Substitutions in a minibinder against an ankyrin repeat protein

The target is an ankyrin repeat domain-containing protein from Endozoicomonas acroporae.

Target sequence: SLAKKKEKDKSVRTALTAAVNATAFAVHTGATQSLQSIDPSLAKEKDNDGQTALHTAALSGQTEAIRTLLTIDPSLAKEKDNNGRTALQIASFKGHTEAIQALL

Starting binder sequence: MSMTAKELWEKIKEEAKDNPKFLKLLEEMMDEFKKILDGEITEEKIEEFLKNAEEKIKKEIKENPSPKLPTIYALFAILVFMMVKEKL

Structure prediction before any mutation:
């Protein structure tokens, strides 16, 4: 049903957000070399709104996560969500100045 | 996805083997998480699990610092995401 699909979509997005937060934590503590062994295809996974981890990091202003994701895969900057928005457009709308600079 | 959830879990356990208290914490949380996945999955249950896991893991990292532990935490959170996505 539509309600079950929306509940599942929320669960997936919540788990993706936690993965972004944990990655940002690891980067902040200087563990970036070990993160390079992570499968790059995870960065391209989209939730049901078409948003990647980069979109999620931009929405939340997580500048360190943004830098890590772009190091893994610079093409994420070109990905558009289902509303046609890039991560830069989301960070700009939210006013996240440091995140904007990381996405430029 | 080139790495399966099962393969990632085995990698996490291997990376954590030198910190048995941390490994035991991850194993206990994985057992709890599998029970959530076997029942009715809701966003609220997933969020509560992840919030509690983050709190416990960060506390353990602070109490027993090791340079690997933040990376292992990131891998565990990615594993949880993969398992939620695969189940749904």
């Amino acid at each position: 049903s539509l309600a079950k699909k929306k509940e599942k979509d929320k669960s997936v997005r919540t788990a993706l957000t936690a993965a972004v937060n944990a990655t940002a934590f690891a980067v902040h503590t200087g563990a970036t070399q070990s993160l390079q062994s992570i499968d790059p295809s995870l960065a391209k996974e989209k939730d049901n709104d078409g948003q990647t981890a980069l979109h999620t990091a931009a929405l939340s202003g997580q500048t360190e996560a943004i830098r890590t994701l772009l190091t893994i895969d610079p093409s994420l900057a070109k990905e558009k969500d289902n509303n046609g928005r890039t991560a830069l457009q989301i960070a700009s709308f939210k006013g996240h100045t440091e995140a904007i600079q990381a996405l430029l | 996805m080139s790495m399966t959830a099962k393969e990632l879990w085995e990698k996490i356990k291997e990376e954590a083997k030198d910190n048995p208290k941390f490994l035991k914490l991850l194993e206990e949380m994985m057992d709890e998480f599998k029970k959530i996945l076997d029942g009715e999955i809701t966003e609220e249950k997933i969020e509560e699990f992840l919030k509690n896991a983050e709190e416990k893991i960060k506390k353990e990292i602070k109490e027993n610092p090791s340079p690997k532990l933040p990376t292992i935490y990131a891998l565990f959170a990615i594993l949880v995401f993969m398992m939620v996505k695969e189940k749904l």

All structures and binding effects described here are computed predictions, plausible but not measured.

1. Lys85→Tyr in the binder is predicted to weaken binding. Lys85, on helix 4, forms a salt bridge with the target's Glu45, whereas the tyrosine variant cannot be placed reliably on the target. Tyrosine has no positive charge to offer the carboxylate, which may explain the loss. The starting design remains the parent, the best design so far and the basis for the next step.

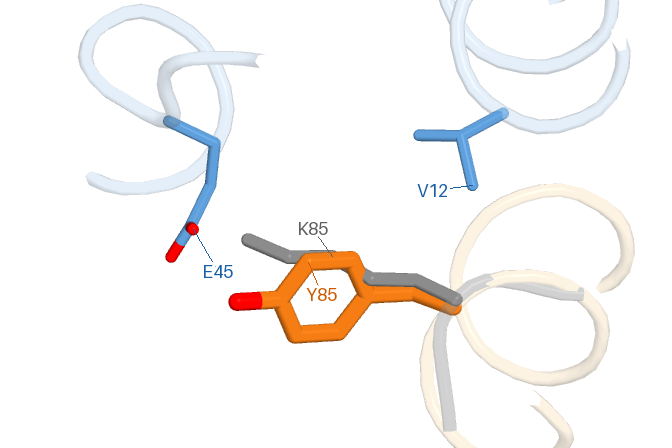
Lys85→Tyr, with the old side chain in gray, the new one in orange and the target's Val12 and Glu45 in blue. Dashes in these pictures mark polar contacts in a single prediction; only those that persist from model to model count as bonds in the text.

2. Lys11→Arg leaves predicted binding essentially unchanged. On the binder's helix 1, lysine only grazes the target's Ser37, while arginine rests against it and hydrogen-bonds to its backbone. An exposed hydrogen bond often just replaces one to water, so it may be worth little here. The parent keeps its lysine.

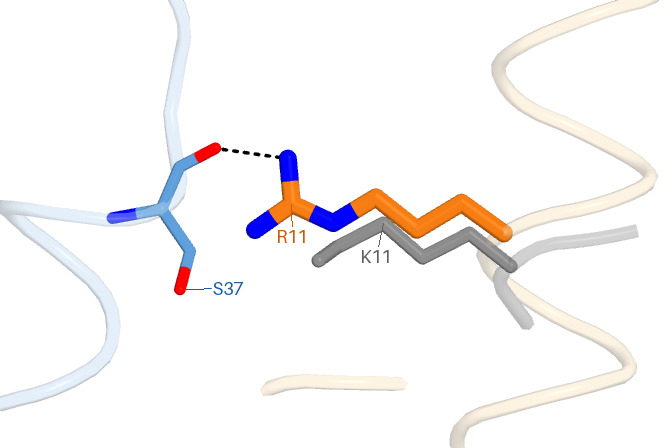
Lys11→Arg beside the target's Ser37.

3. Ile78→Val is predicted to destabilize the complex and is not kept. Ile78 extends from helix 4 to the target's Ile38 and Leu42. Valine is one carbon shorter and may fill this hydrophobic patch less well, although the variant's pose is too uncertain to show that.

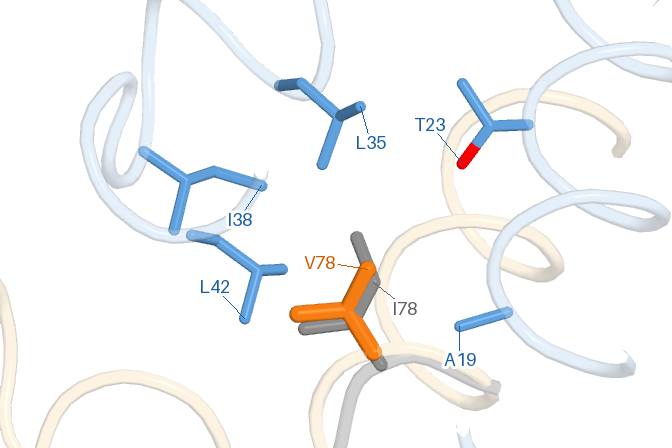
Ile78→Val among the target's Ala19, Thr23, Leu35, Ile38 and Leu42.

4. With Leu88→Met, predicted binding is about the same. Leucine, the binder's last residue, lies against the target's Lys8, and methionine reaches Val12 as well. The cost of ordering a flexible side chain at the chain's end could offset the added contact. Leu88 stays.

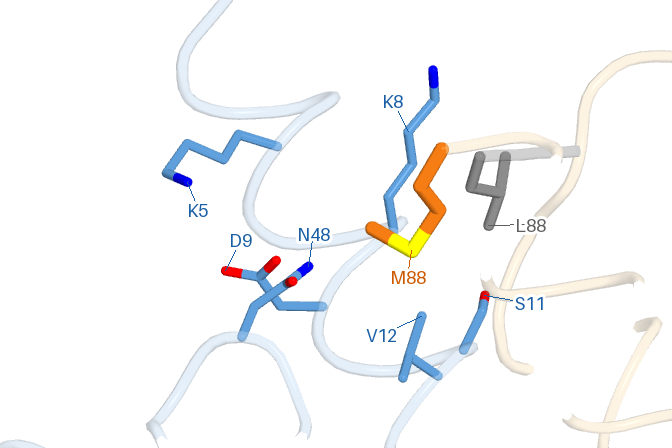
Lys8 and Val12 of the target alongside Leu88→Met.

5. Lys11→Asn underperforms the parent in silico and is dropped. The light touch of lysine on the target's Ser37 gives way to an uncertain binding pose, and so slight a contact hardly explains the result. Lysine and arginine are both long, positive and comfortable in helices, so asparagine may fall short in charge or in support for helix 1.

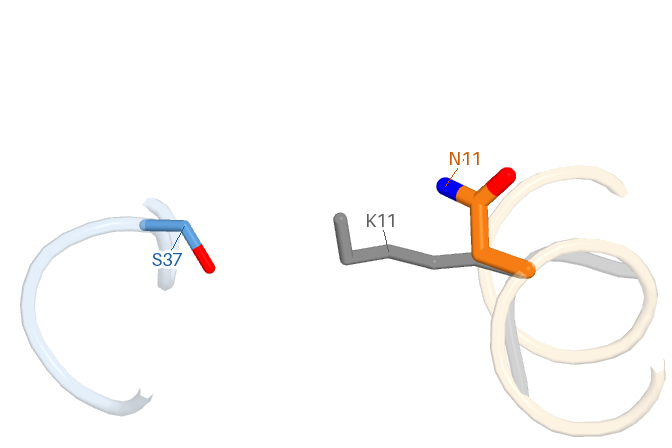
Lys11→Asn near the target's Ser37, with the variant superimposed on the earlier design's pose.

6. Ala74→Val is predicted to strengthen binding greatly, and the variant becomes the parent. From helix 4, alanine touches only the target's Ala22, while valine also reaches Thr23, Leu35 and Ile38. Its extra methyl groups appear to fill a largely hydrophobic hollow. The surroundings adjust too: the binder's Leu8 meets the target's Leu42, and its Thr71 meets Leu35. Binder Pro70 shifts from the target's Phe25 and Thr29 to Ala31, and binder Val84 leaves the target's Ala15.

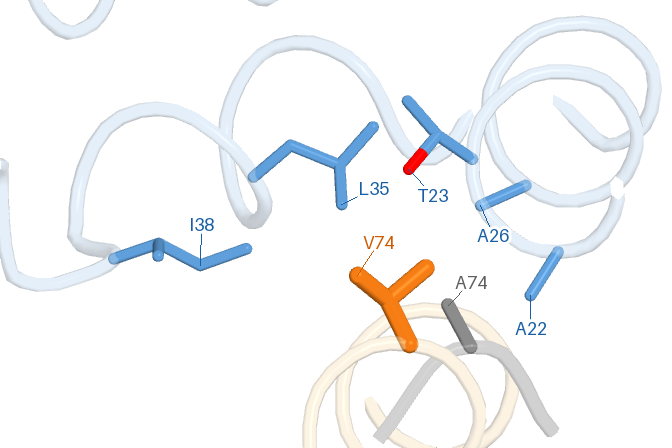
Ala74→Val surrounded by the target's Ala22, Thr23, Ala26, Leu35 and Ile38.

7. Lys85→Arg improves predicted binding and is carried forward. In this parent, lysine already lies against the target's Val12, pairs with Glu45 and hydrogen-bonds to the Lys46 backbone. Arginine retains all of this and adds packing against Glu45, perhaps because its broad guanidinium group suits the neighbouring oxygen atoms better. Elsewhere, the binder's Thr71 gains a hydrogen bond to the backbone of the target's Leu35.

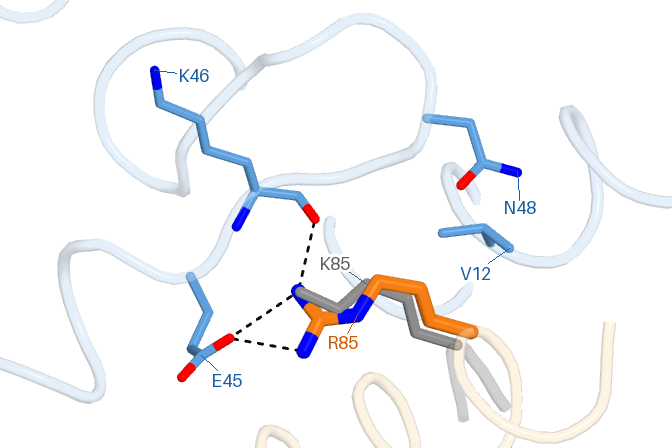
Lys85→Arg with the target's Val12, Glu45, Lys46 and Asn48.

8. Arg85→Glu is predicted to destabilize the complex severely. Where arginine engages the target's Val12, Glu45 and Lys46 backbone, glutamate yields no dependable model of the interface. The likely cause is a negative charge facing Glu45, with no donor left for the backbone hydrogen bond. Arg85 is retained.

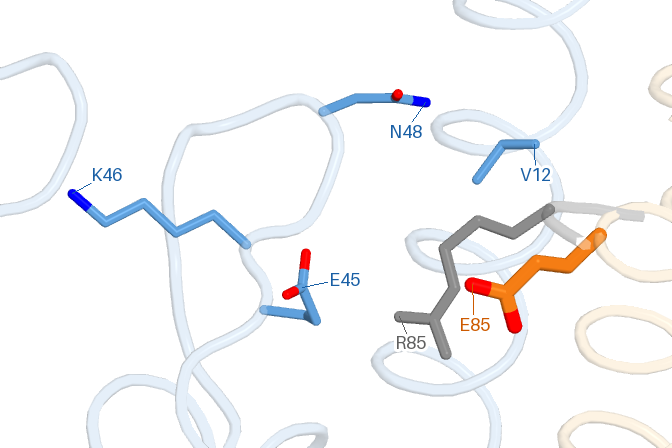
Arg85→Glu facing the target's Val12, Glu45, Lys46 and Asn48.

9. For Lys58→Leu, predicted binding is weaker, so the parent stands. Both side chains, on helix 3, lie against the target's Phe25. The binder's Pro70 also picks up that ring, while its Thr71 loses the hydrogen bond to the target's Leu35. The contacts give no clear explanation, though lysine's flexible chain and charged tip may suit an aromatic face better than branched leucine does.

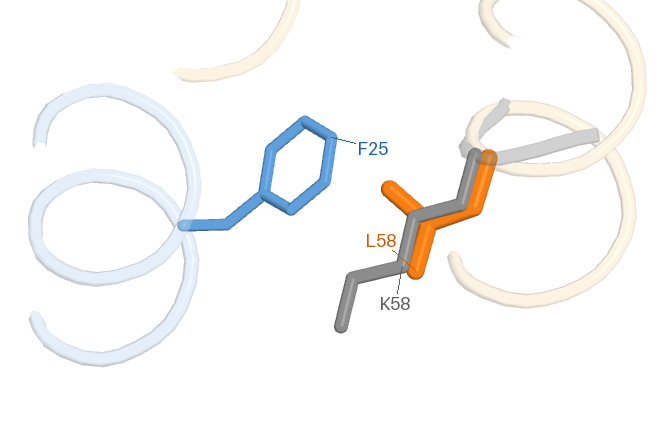
Lys58→Leu against the target's Phe25.

10. Leu75→Trp sharply reduces predicted binding and is discarded. Leucine, on helix 4, packs against the target's Ile38, and tryptophan trades that for a hydrogen bond to Ser37. The binder's Leu8 also loses the target's Leu42, its Glu43 stops packing on Thr14, and its Thr71 loses the bond to Leu35. Such scattered losses suggest that the bulky indole pushes the binder out of position.

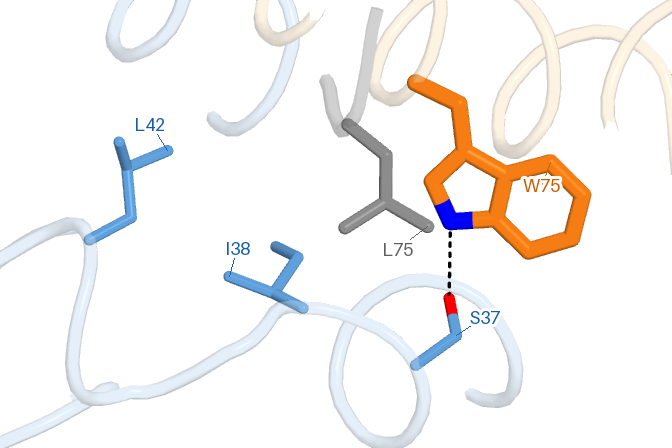
Leu75→Trp near the target's Ser37, Ile38 and Leu42.

11. Thr71→Ile is predicted to weaken binding. Early in helix 4, threonine hydrogen-bonds to the target's Ser34 and the Leu35 backbone, and packs against both residues and Ile38. Isoleucine keeps only the packing on Ser34 and Leu35. The hydroxyl it lacks seems more useful here than extra hydrocarbon, and Thr71 stays.

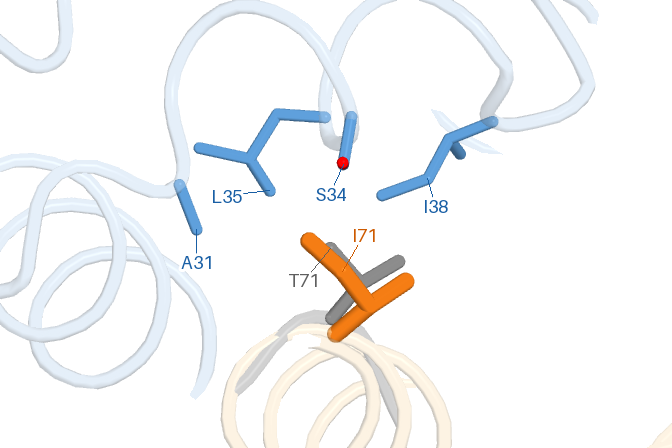
Thr71→Ile with the target's Ala31, Ser34, Leu35 and Ile38.

12. Ile78→Val, now made in the parent carrying Val74 and Arg85, again underperforms in silico. This time the pose is interpretable, and valine touches the target's Leu42 just as isoleucine does. The binder's Val84 regains the target's Ala15, while its Thr71 loses the bond to Leu35. Together with step 3, this suggests that isoleucine's extra bulk improves the fit, and the parent keeps it.

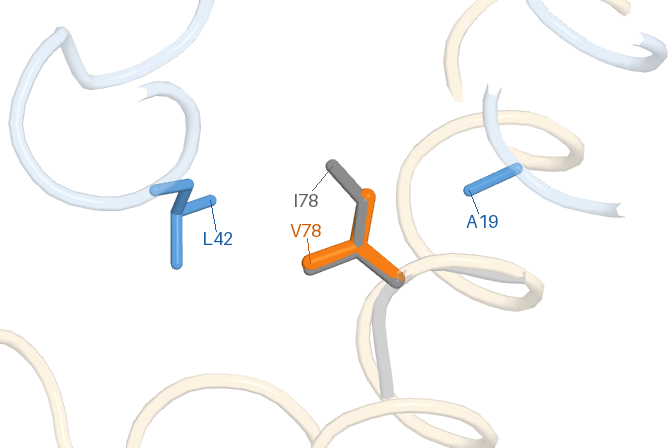
Ile78→Val next to the target's Ala19 and Leu42.

13. Predicted binding is much weaker with Arg85→Asp, which is set aside. Arginine's links to the target's Glu45 and Lys46 backbone are replaced by a pose too doubtful to read. The pattern at this position now points to charge: arginine is favored over lysine, neutral tyrosine does worse than lysine, and both acids fall far below arginine.

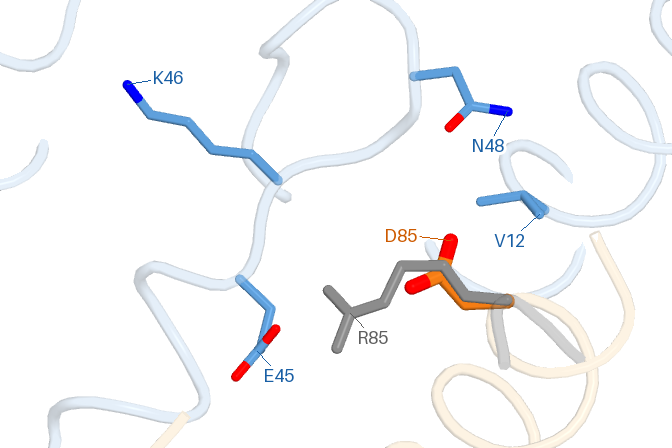
Arg85→Asp opposite the target's Val12, Glu45, Lys46 and Asn48.

14. Glu43→Phe is predicted to stabilize the complex and gives the next parent. Glutamate, on helix 3, packs against the target's Lys10, Ser11 and Thr14, with a hydrogen bond to Thr14 and backbone-mediated ones to Glu7 and Ser11. Phenylalanine keeps only the bond to Glu7, but packs on that residue as well as the others. Covering this stretch of helix with a ring, and removing an acid near Glu7, may outweigh the lost bonds. Meanwhile the binder's Val84 gains the target's Ala15, and its Glu47 loses Thr14.

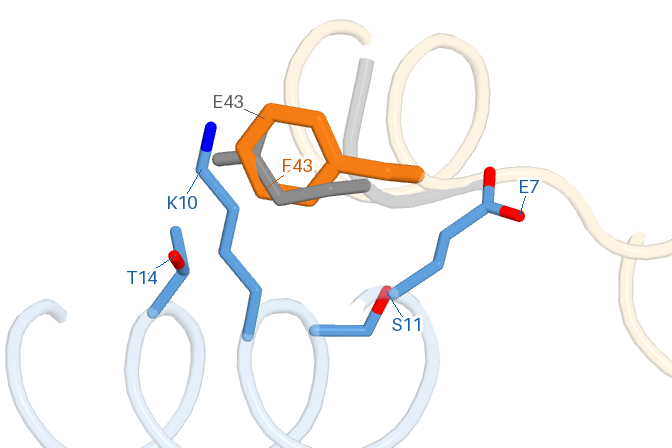
Glu43→Phe along the target's Glu7, Lys10, Ser11 and Thr14.

15. Lys6→Glu makes no appreciable difference to predicted binding and is not adopted. Neither side chain at this helix 1 position makes lasting contact with the target, which probably explains why reversing the charge matters so little.

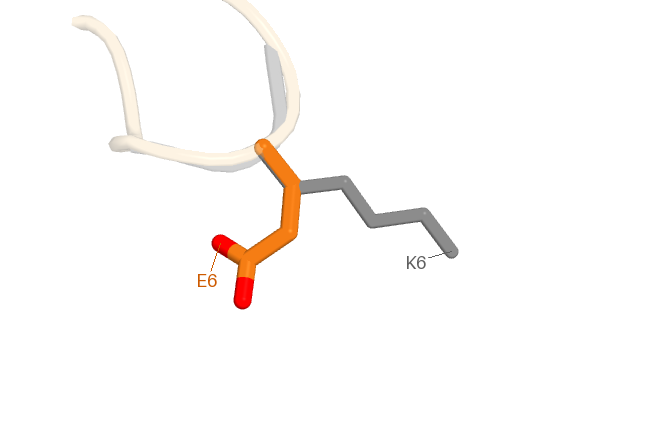
Lys6→Glu, with no target residue near enough to be drawn.

16. Pro70→Gly outperforms the parent in silico and replaces it. Proline, early in helix 4, packs against the target's Ala26 and Ala31, which glycine merely brushes. However, the binder's Pro67 now settles onto the target's Gly30 and Ala31. Removing the rigid ring may let this end of the helix approach more closely, so the benefit seems to come through a neighbour.

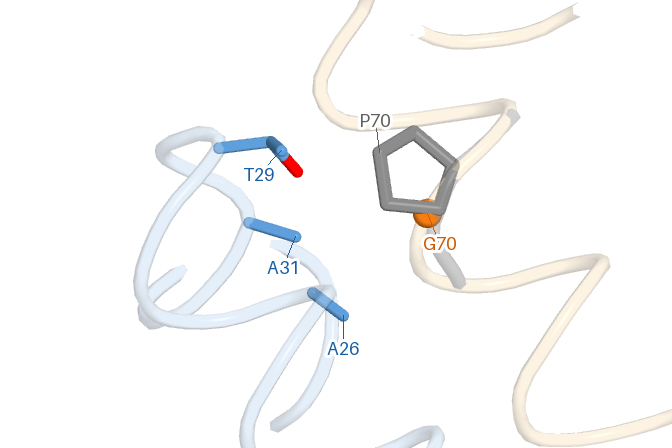
Pro70→Gly beside the target's Ala26, Thr29 and Ala31.

17. Phe81→Tyr is predicted to weaken binding substantially, so Phe81 remains. From helix 4, phenylalanine contacts the target's Val12, Ala15, Leu16, Glu45 and Asp47, whereas tyrosine loses Glu45 and Asp47. The binder's Leu50 gains the target's Ala18, but its Leu8 and Thr71 part from Leu42 and Leu35, respectively. The pocket probably has no room for the added hydroxyl, which finds no hydrogen-bond partner on the target.

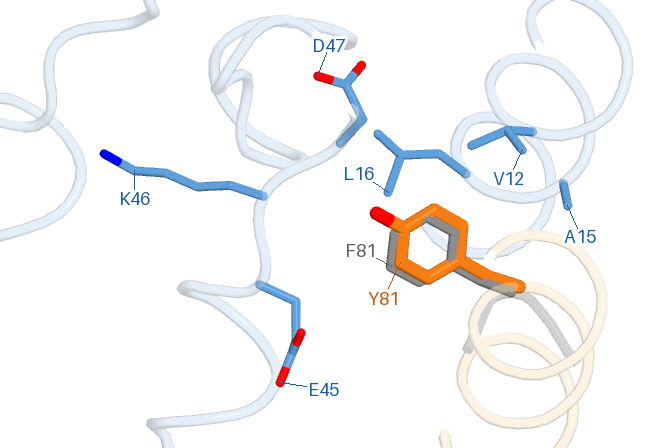
Phe81→Tyr among the target's Val12, Ala15, Leu16, Glu45 and Asp47.

18. Ile61→Arg greatly reduces predicted binding and is not taken forward. Isoleucine, on helix 3, rests on the target's Phe25, while the arginine variant has no trustworthy placement. A long, charged side chain may disrupt this hydrophobic contact or the binder's own packing, but the model cannot settle which.

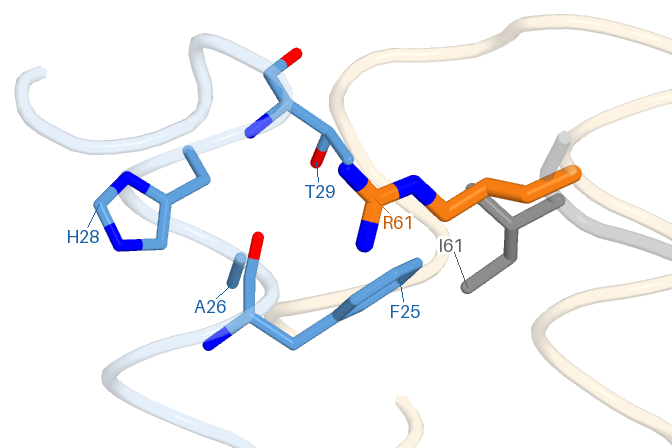
Ile61→Arg near the target's Phe25, Ala26, His28 and Thr29, with the variant superimposed on the earlier design's pose.

19. With Met3→Arg, predicted binding is effectively unchanged, and the parent is kept. Methionine, in the binder's N-terminal loop, touches the target's Leu42, whereas arginine makes no stable contact, so this interaction seems dispensable. The binder's Thr71 also loses its bond to the target's Leu35, a caution against blaming that loss alone for earlier setbacks.

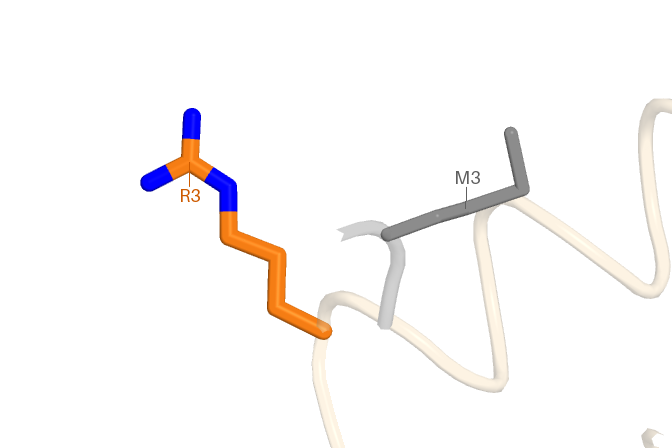
Met3→Arg, with the old binder superimposed on the new pose and no target residue close enough to draw.

The best design overall comes from step 16 and carries Glu43→Phe, Pro70→Gly, Ala74→Val and Lys85→Arg. Its interface is modelled with confidence, and its predicted binding is much stronger than that of the starting design.

Final binder sequence: MSMTAKELWEKIKEEAKDNPKFLKLLEEMMDEFKKILDGEITFEKIEEFLKNAEEKIKKEIKENPSPKLGTIYVLFAILVFMMVREKL

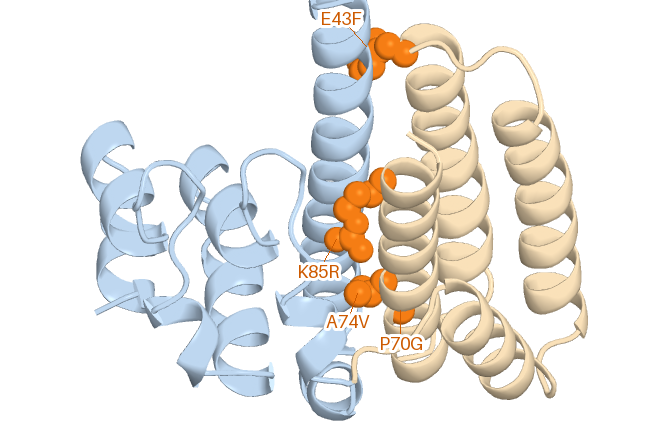
The final complex, with the target in pale blue, the binder in pale orange and side chains that differ from the start as orange spheres.

Against this target, the predictions favor closely fitted hydrophobic side chains along the binder's helix 4. Valine at 74 gives the largest gain, sitting among the target's Ala22, Thr23, Leu35 and Ile38. Binder Leu75 covers the target's Ile38, Ile78 meets its Leu42, and Phe81 occupies the pocket by its Val12, Ala15 and Leu16. Polar groups are favored at particular spots: a threonine hydroxyl at 71 for the target's Ser34 and Leu35 backbone, and a positive side chain at 85, preferably arginine, for its Glu45 and Lys46 backbone. Glycine is preferred to proline at 70.

On helix 3, the predictions favor phenylalanine at 43, over the target's Glu7 to Thr14, and lysine at 58 and isoleucine at 61, against its Phe25. They disfavor acids or tyrosine at binder position 85, tryptophan at 75, tyrosine at 81, valine at 78, isoleucine at 71, leucine at 58, arginine at 61 and asparagine at 11. The substitutions tried at the peripheral positions 3, 6 and 88 make little predicted difference.